User: Which surface of the target, a DUF982 domain-containing protein from Rhizobium, does this antibody Fv cover?

Target: MALDTFEHPIYAQRKYFVQEVAGLDDVFDFLDEWPQEKRGITYEVMLDACRKAANRQLPASVVAANFSRFLKKHGKLADMEDVPLHLRRVSDRNVSGI

Starting Fv: VH: QVQLQESGPGLVKPSETLSLTCTVSGFSKGGPLRHWVRQAPGKGLEWLGVIRIGGVTIYNTPFTSRLTISVDTSKNQFSLKLSSVTAADTAVYYCARQLDSALQHWGQGTLVTVSS VL: EIVLTQSPDFQSVTPKEKVTITCRASQSVGRRLHWYQQKPDQSPKLLIKHATTLDSGIPSRFSGSGSGTDFTLTINSLEAEDAATYYCQQKLNGLWTFGQGTKLEIK

Here is the predicted structure of the unmutated complex.
């Protein structure tokens, strides 16, 4: 669904990798694996926002902004320096580095 | 570590309900996303569905009318029921646990034959 | 529905060779593509997640690449124990799909 795609991906820190979050399905995937003992009010608000967006009651851009805040609050928002090299553009590497 | 084991009848008559249970043992963190996958003899893997925390299920489209996945948390078990089976439902059935958005842990599989 | 098409369906290979298996998605899945190995009479085993990340305990001779619609699994210097069927798998919009499989046999 084009409406559930983000303009810019968000990078979410997982225990052993960085998840590229480019749309609503990726947000659901992250939230489904969120530990049950940590599912407080911010989790429920985030999940509710996702459900509203799935029903076309909330724009994907609002979900993206809310999810970025959720990740930042929980220390799971990855910076670009933490993004694995294969997720970065090729132009960010020195092609002629000799 | 996490281990999964399928159990249930190996033979089911046509038109009846196929019923399997997956027993989960070992320590598990990060929530119980639990899947069923099957493989017909000589064929590829076919995803059937998943049950999330809170009992929410998602089924592969061809199975939405026949498939039920449920959880018994008191026994660390989750179950598959597939109604109105035919010979086309003969397969090895696997239970699997999702971690890191992938099927990290798999049971050993159990063959279910649908035959008169 | 997203269809994953693997190539080749079957390949006879020699130990120590570099082996390449491809997976093509009918629409973009980003990097939401995973690879599994299934040896005869065994359960599938996760090899690579998110297109490129080796699962814990997987030998470094395995690698994955690609994004969007075109993905590759590479085995650098094949071992005899790598004779198996390999499946790609994607998840988009909550629905999981496997490719048809690629069978590798040792010559």
């Amino acid at each position: 669904m084009a409406l559930d795609t983000f303009e810019h991906p968000i990078y979410a820190q997982r225990k052993y990798f960085v998840q590229e979050v480019a749309g609503l399905d990726d947000v659901f995937d992250f939230l489904d694996e969120w530990p049950q003992e940590k599912r407080g009010i911010t989790y429920e608000v985030m999940l509710d926002a996702c459900r509203k967006a799935a029903n076309r009651q909330l724009p994907a851009s609002v979900v993206a902004a809310n999810f970025s805040r959720f990740l930042k609050k929980h220390g799971k928002l990855a910076d670009m320096e933490d993004v694995p090299l294969h997720l970065r553009r090729v132009s960010d590497r020195n092609v002629s580095g000799i | 570590q996490v281990q999964l084991q399928e159990s249930g009848p190996g033979l089911v008559k046509p038109s009846e309900t196929l019923s399997l249970t997956c027993t989960v043992s070992g320590f598990s963190k990060g929530g119980p996303l639990r899947h069923w996958v099957r493989q017909a003899p000589g064929k590829g893997l076919e995803w059937l569905g998943v049950i999330r925390i809170g009992g929410v299920t998602i089924y592969n489209t061809p199975f939405t009318s026949r498939l039920t996945i449920s959880v018994d948390t008191s026994k660390n078990q989750f179950s598959l029921k597939l109604s109105s089976v035919t010979a086309a439902d003969t397969a090895v059935y696997y239970c699997a646990r999702q971690l890191d958005s992938a099927l990290q842990h798999w049971g050993q599989g159990t063959l279910v034959t649908v035959s008169s | 529905e997203i269809v994953l098409t693997q190539s080749p369906d079957f390949q006879s290979v020699t130990p120590k060779e570099k082996v390449t298996i491809t997976c093509r998605a009918s629409q973009s899945v980003g990097r939401r593509l995973h690879w599994y190995q299934q040896k005869p009479d065994q359960s599938p085993k996760l090899l690579i997640k998110h297109a490129t990340t080796l699962d814990s305990g997987i030998p470094s001779r395995f690698s994955g690449s690609g994004s969007g619609t075109d993905f590759t699994l590479t085995i650098n210097s094949l071992e005899a124990e790598d004779a198996a069927t390999y499946y790609c798998q994607q998840k988009l919009n909550g629905l999981w799909t496997f490719g048809q499989g690629t069978k590798l046999e040792i010559k």

Model: Mainly an acidic, largely helical stretch bearing target Asp25, Asp26, Asp29, Asp32 and Glu33, along with Phe17 and His86. All structures and outcomes here are computed predictions, and real binding may differ. Numbering runs sequentially along each chain rather than by an antibody scheme. Each round mutates the parent, the best design so far.

User: Heavy-chain Asp100 touches target Phe17 and Glu33; light-chain Leu95 has no lasting contact. Do Asp100Glu and Leu95Ser disrupt association?

Model: No, predicted association is about the same, and the parent stays. Glu100 keeps the Phe17 contact and the backbone hydrogen bond to Glu33, which may be why little changes.

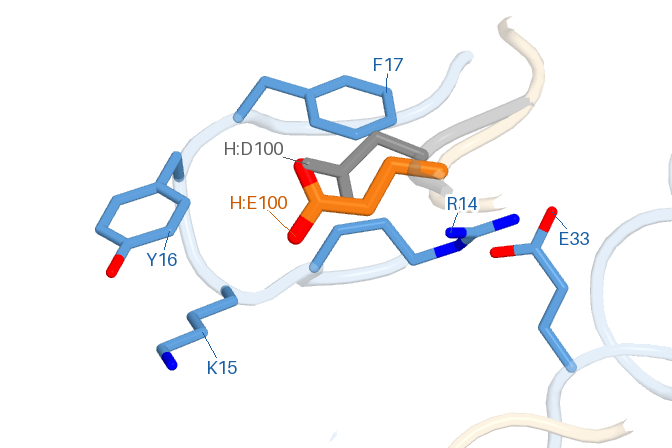
Heavy-chain Asp100Glu, with the old side chain gray, the new one orange, and target residues including Phe17 and Glu33 blue. Each close-up shows one of several predicted models, with close polar atoms joined by dashes; the text goes by what most predictions agree on, which may be fewer bonds.

User: Light-chain Thr52 hydrogen-bonds to target His86, and the light-chain Gly94 backbone to Asp25. How do Thr52Ile and Gly94Asp compare with the parent?

Model: They probably underperform it, and no reliable docked arrangement emerges. Isoleucine lacks threonine's hydroxyl, and the new aspartate may repel Asp25; either could be responsible.

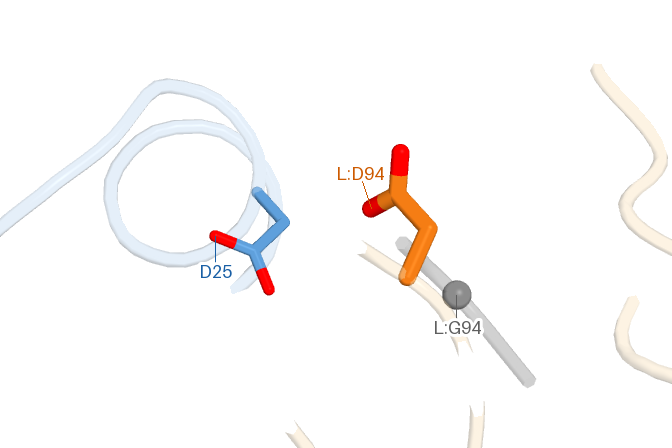
Light-chain Gly94Asp with target Asp25.

User: Light-chain Arg32 forms a salt bridge with target Asp26, and light-chain Leu92 grazes Asp25. Would Arg32Lys with Leu92Tyr raise or lower binding?

Model: Neither, by prediction. The binder shifts and Tyr92 finds no stable partner, but Lys32 keeps the salt bridge, suggesting that either positive side chain serves.

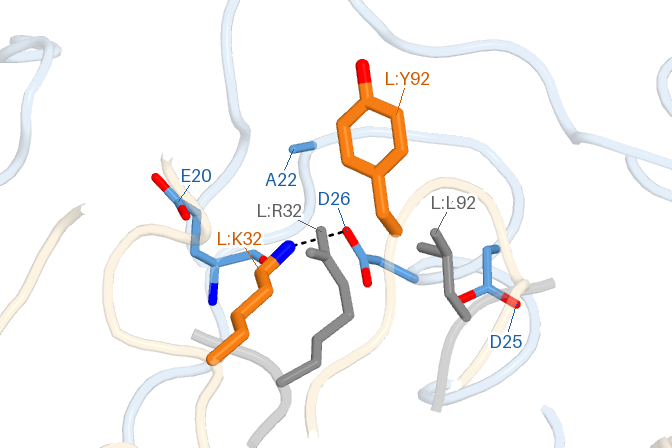
Light-chain Arg32Lys and Leu92Tyr with target Asp25 and Asp26.

User: Heavy-chain Ser101 hydrogen-bonds to target Arg14, Asp29 and Glu33. Is Ser101Lys an improvement when paired with light-chain Leu92Arg, beside Asp25?

Model: No, it is a large predicted step backward, with no dependable placement of the binder. A long, positive lysine may be unwelcome near target Arg14, though this round cannot separate the two mutations.

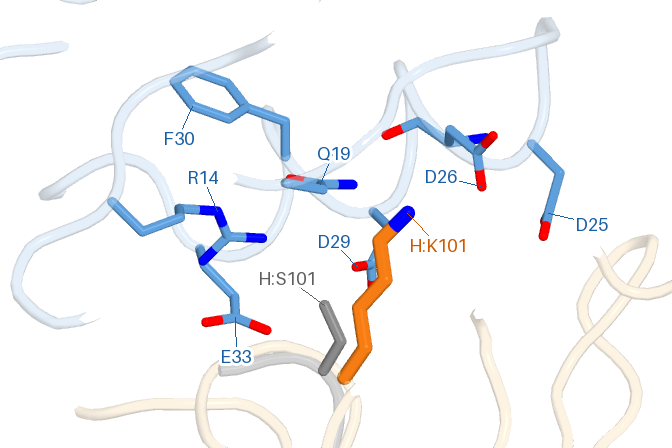
Heavy-chain Ser101Lys laid onto the parent's pose, with target Arg14, Asp29 and Glu33.

User: Neither heavy-chain Pro32 nor light-chain Trp96 consistently touches the target. True or false: Pro32Phe with Trp96Ile costs binding.

Model: False; predicted binding improves greatly, and this becomes the parent. The binder resettles, with the backbone of heavy-chain Gly31, Phe32 and Leu33 hydrogen-bonding to target Asp32, while heavy-chain Arg52 gives up its bridge there. Phe32 also lies against target Gln36, and Ile96 makes no regular contact. Removing proline frees a backbone NH and may let the loop fit around Asp32, but Ile96 could contribute indirectly.

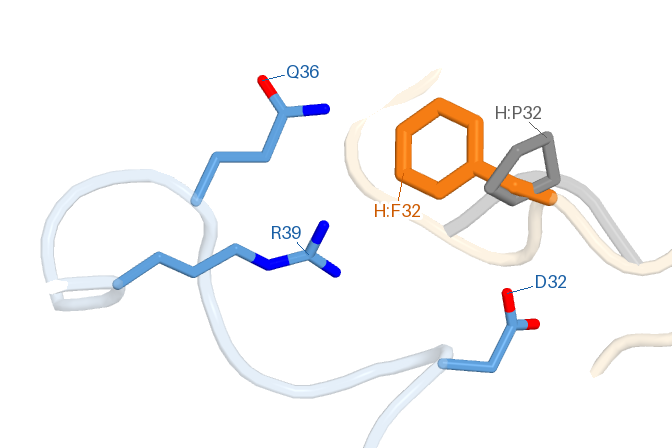
Heavy-chain Pro32Phe, the old binder laid onto the new pose, with target Asp32 and Gln36.

User: Heavy-chain Ile53 rests against target Asp32 and Leu47, and heavy-chain Gln98 hydrogen-bonds to Asp29. Are Ile53Lys and Gln98Tyr bad news?

Model: Yes, bad news for predicted binding. Lys53 still reaches Leu47 but sits near target Arg39, and Tyr98 meets Asp29 without the hydrogen bond. Repulsion from Arg39 or tyrosine's bulk could explain it.

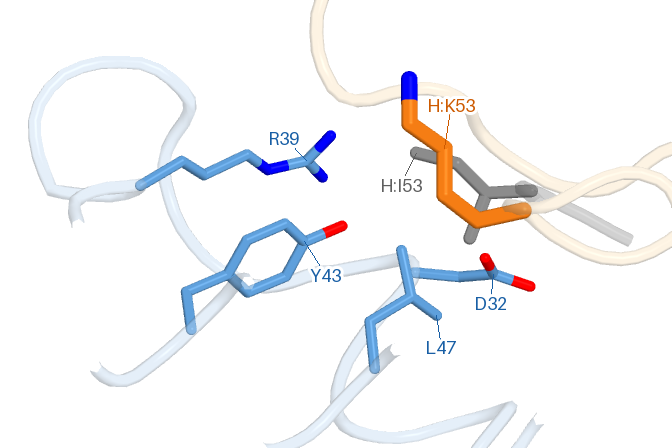
Heavy-chain Ile53Lys with target Asp32, Arg39 and Leu47.

User: Heavy-chain Arg52 now bridges to target Asp25 and lies against Phe28; light-chain Arg31 touches His86. Do Arg52Asp and Arg31Thr disrupt association?

Model: Yes, severely, according to the prediction, which settles on no convincing complex. Both remove positive charge facing an acidic target, and Asp52 plausibly repels Asp25.

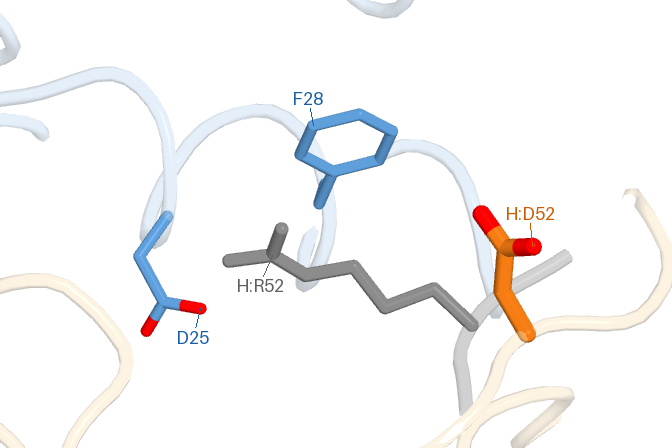
Heavy-chain Arg52Asp laid onto the parent's pose, with target Asp25 and Phe28.

User: Heavy-chain Gly31 bonds backbone to backbone with target Asp32, and heavy-chain Gly54 brushes Arg51. Evaluate Gly31Arg with Gly54Lys.

Model: This pair probably falls far below the parent, and its position on the target is uncertain. Losing Gly31 may distort the loop that holds Asp32, while Lys54 could repel Arg51.

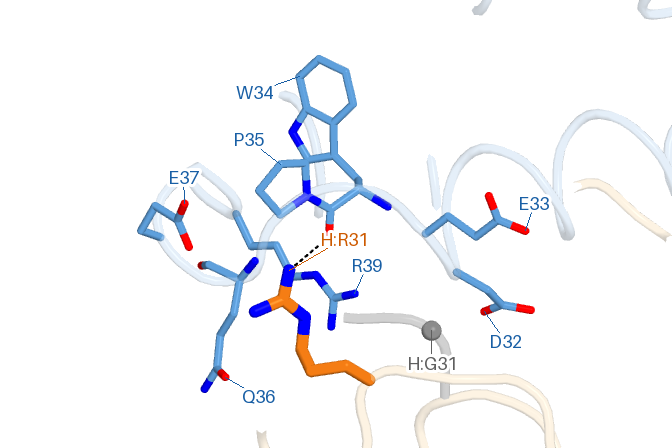
Heavy-chain Gly31Arg with target Asp32, Gln36 and Arg39.

User: Heavy-chain Arg52 engages target Asp25 and Phe28, and its neighbor Ile53 meets Asp32 and Leu47. Would Arg52Tyr with Ile53Asp raise or lower binding?

Model: Neither; binding is expected to stay about level. In a shifted pose, Tyr52 hydrogen-bonds to Asp25 and contacts target Leu3 and Phe28, while Asp53 pairs with target Arg51. These gains may offset losses that include the heavy-chain Leu33 bond to Asp32.

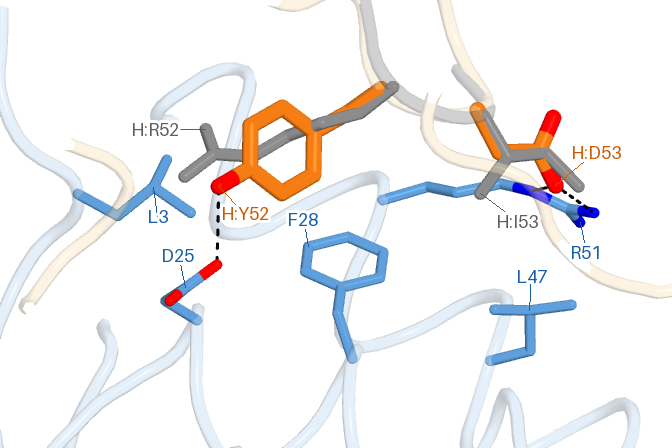
Heavy-chain Arg52Tyr and Ile53Asp, the old binder laid onto the new pose, with target Asp25, Phe28 and Arg51.

User: Heavy-chain Leu33 leans on target Asp32 and bonds to it through the backbone; heavy-chain Ser101 now only skims Asp29 and Glu33. Is Leu33Ala with Ser101Leu an improvement?

Model: Yes, a predicted improvement, and both carry forward. Ala33 keeps the backbone bond, and Leu101 nestles against target Gln19 and Asp29. Leucine may fill space that serine leaves open, though the smaller residue at 33 could also help.

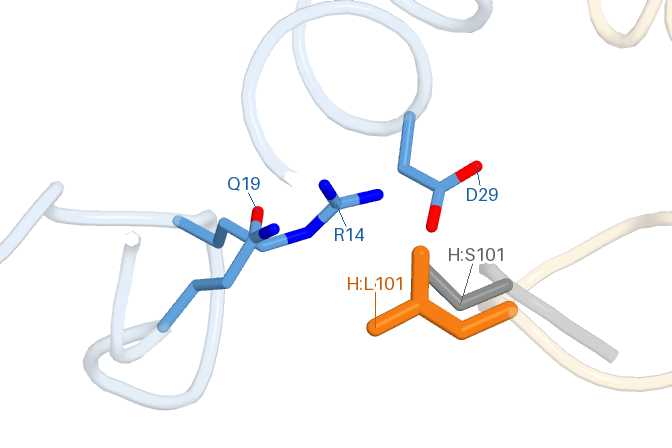
Heavy-chain Ser101Leu with target Arg14, Gln19 and Asp29.

User: Heavy-chain Gly31 holds the target Asp32 backbone, and light-chain Lys91 bridges Asp25 and Asp29. True or false: Gly31Asn with Lys91Arg costs binding.

Model: True, the predicted loss is large. Arg91 keeps both salt bridges, but heavy-chain residues 31 to 33 lose their hydrogen bonds to Asp32. That points toward the missing glycine without clearing Arg91.

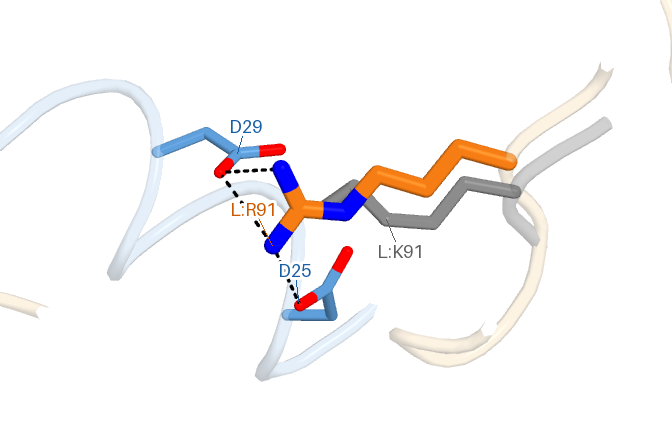
Light-chain Lys91Arg with target Asp25 and Asp29.

User: Heavy-chain Leu101 contacts target Gln19 and Asp29, and light-chain Lys91 pairs with Asp25 and Asp29. Are Leu101Tyr and Lys91His bad news?

Model: Yes, very bad news in the prediction. Tyr101 keeps leucine's contacts and adds a hydrogen bond to Gln19, but His91 scarcely reaches Asp29. Histidine is mostly uncharged, so the lost salt bridges are the likelier cause.

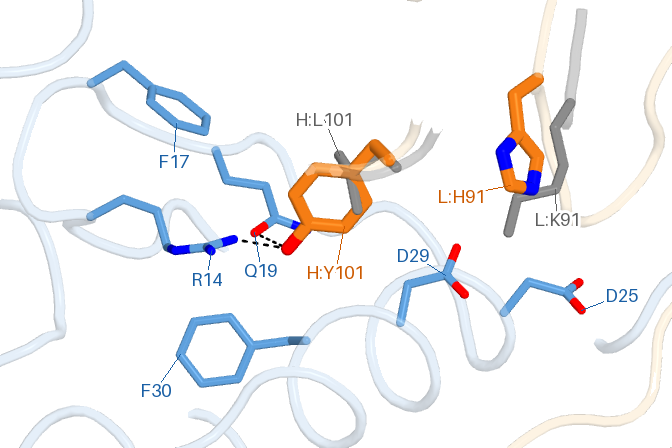
Heavy-chain Leu101Tyr and light-chain Lys91His with target Gln19, Asp25 and Asp29.

User: The heavy-chain Gly54 backbone bonds to target Arg51, and heavy-chain Val56 touches Phe28 and Arg51. Do Gly54Gln and Val56Lys disrupt association?

Model: No, modelled association is essentially unaffected, so the parent remains. The binder moves, with Gln54 meeting target Leu47 and Lys56 just reaching Ala54. New contacts elsewhere, including a heavy-chain Arg52 bridge to target Asp29, may compensate for those lost.

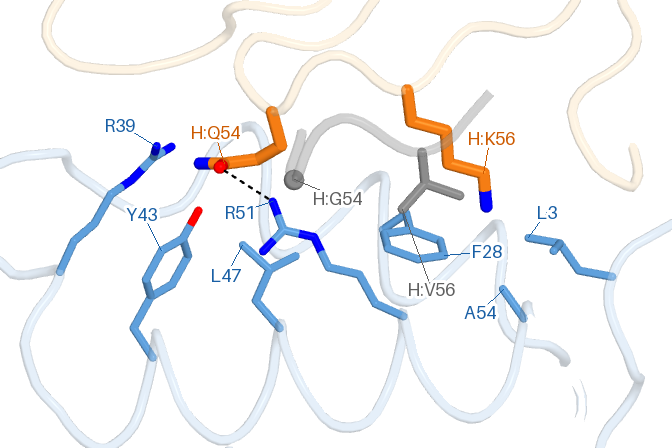
Heavy-chain Gly54Gln and Val56Lys with target Phe28, Leu47, Arg51 and Ala54.

User: Heavy-chain Gly31 and Gly54 make backbone bonds to target Asp32 and Arg51, respectively. Would Gly31Arg with Gly54Ile raise or lower binding?

Model: Lower it, the prediction suggests. Ile54 gains contact with target Phe28, Leu47 and Arg51, yet the loop's backbone bonds to Asp32 vanish again. The added packing apparently cannot make up for them.

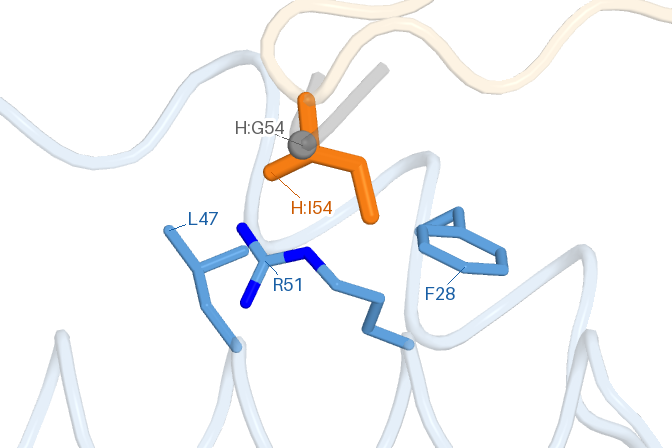
Heavy-chain Gly54Ile with target Phe28, Leu47 and Arg51.

User: Heavy-chain Ile58 grazes target Asp25, and heavy-chain Gln98 hydrogen-bonds to Asp29. Is Ile58Leu with Gln98Met an improvement?

Model: Yes, it is predicted to be, and it becomes the parent. Leu58 has no persistent contact, and Met98 only brushes target Asp29 and Asp32, so the contacts do not explain the gain.

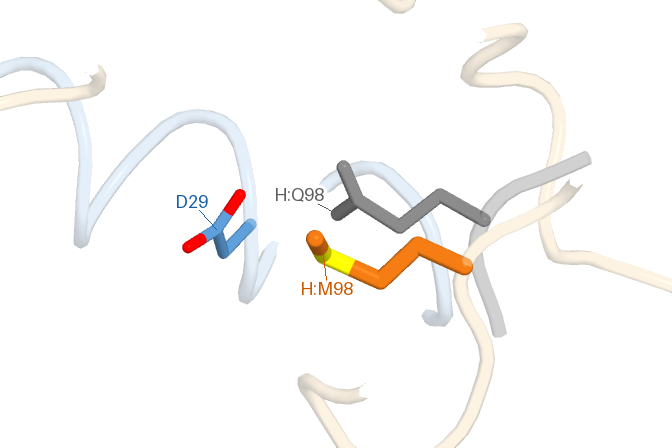
Heavy-chain Gln98Met with target Asp29.

User: Heavy-chain Lys29 has no regular partner, and heavy-chain Met98 lightly touches target Asp29 and Asp32. True or false: Lys29Asp with Met98Gln costs binding.

Model: False; predicted binding is retained, and the parent stays. Gln98 regains its bond to target Asp29, while the new aspartate makes no lasting contact. Methionine therefore seems dispensable, although the accompanying mutation clouds the comparison.

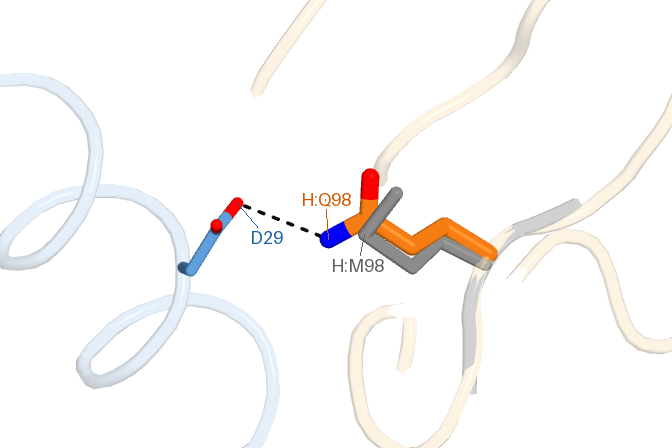
Heavy-chain Met98Gln with target Asp29.

User: The heavy-chain Ala33 backbone bonds to target Asp32, and heavy-chain Leu101 sits among Arg14, Phe17, Gln19 and Asp29. Are Ala33Phe and Leu101Phe bad news?

Model: Yes, binding is expected to weaken. Phe101 keeps those neighbors except Arg14, and heavy-chain residues 32 and 33 lose their bonds to Asp32. A bulky ring at 33 may push the loop out of place.

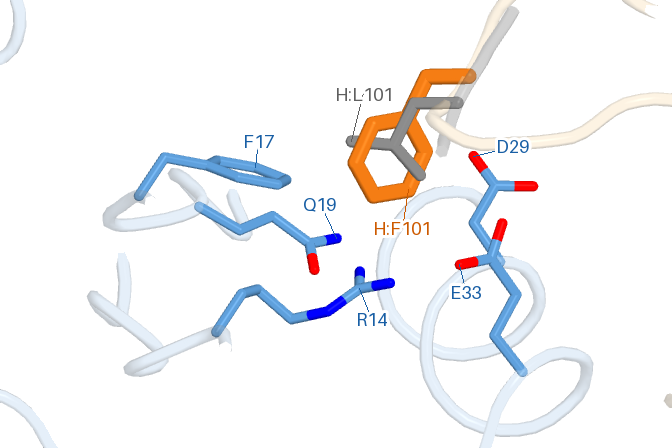
Heavy-chain Leu101Phe with target Arg14, Phe17, Gln19 and Asp29.

User: Heavy-chain Arg52 bridges to target Asp25 and touches Phe28; light-chain Lys91 bridges Asp25 and Asp29. Do Arg52Asp and Lys91Gly disrupt association?

Model: Yes, predicted association is badly disrupted, leaving no trustworthy pose. Removing both positive partners of Asp25 and adding an acid probably turns attraction into repulsion.

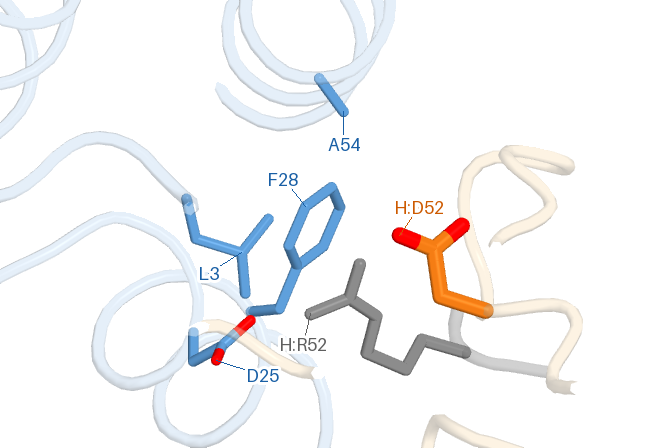
Heavy-chain Arg52Asp with target Asp25 and Phe28.

User: Which design comes out best, and what does this target want?

Model: The best carries heavy-chain Pro32Phe, Leu33Ala, Ile58Leu, Gln98Met and Ser101Leu with light-chain Trp96Ile, and is predicted to far outperform the starting Fv.

Its sequence: VH: QVQLQESGPGLVKPSETLSLTCTVSGFSKGGFARHWVRQAPGKGLEWLGVIRIGGVTLYNTPFTSRLTISVDTSKNQFSLKLSSVTAADTAVYYCARMLDLALQHWGQGTLVTVSS VL: EIVLTQSPDFQSVTPKEKVTITCRASQSVGRRLHWYQQKPDQSPKLLIKHATTLDSGIPSRFSGSGSGTDFTLTINSLEAEDAATYYCQQKLNGLITFGQGTKLEIK

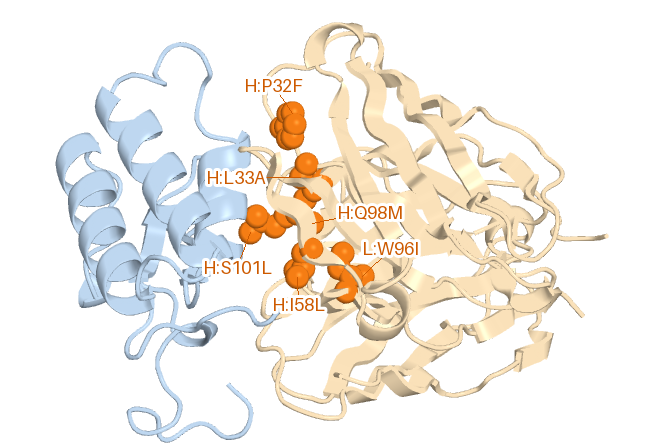
The whole final complex, with the target pale blue, the binder pale orange and side chains that differ from the start as orange spheres.

The mutations come in pairs, so individual preferences are inferences. The predictions favor a heavy-chain loop whose backbone grips target Asp32, with glycine at 31, phenylalanine rather than proline at 32, and a small residue at 33. They also favor heavy-chain Leu101 against target Phe17, Gln19 and Asp29.

For the acidic patch, they favor light-chain Lys91 between target Asp25 and Asp29, and arginine or lysine at light-chain 32 facing Asp26. Heavy-chain 52 does best reaching both target Asp25 and Phe28, as arginine does, or tyrosine alongside Asp53. Heavy-chain Ile53 and Val56 cover target Leu47 and Phe28, though that region tolerates alternatives.

The predictions argue against replacing heavy-chain Gly31 or light-chain Lys91, putting acids beside target Asp25, placing lysine near target Arg14 or Arg39, and using aromatic rings at heavy-chain 33 and 101.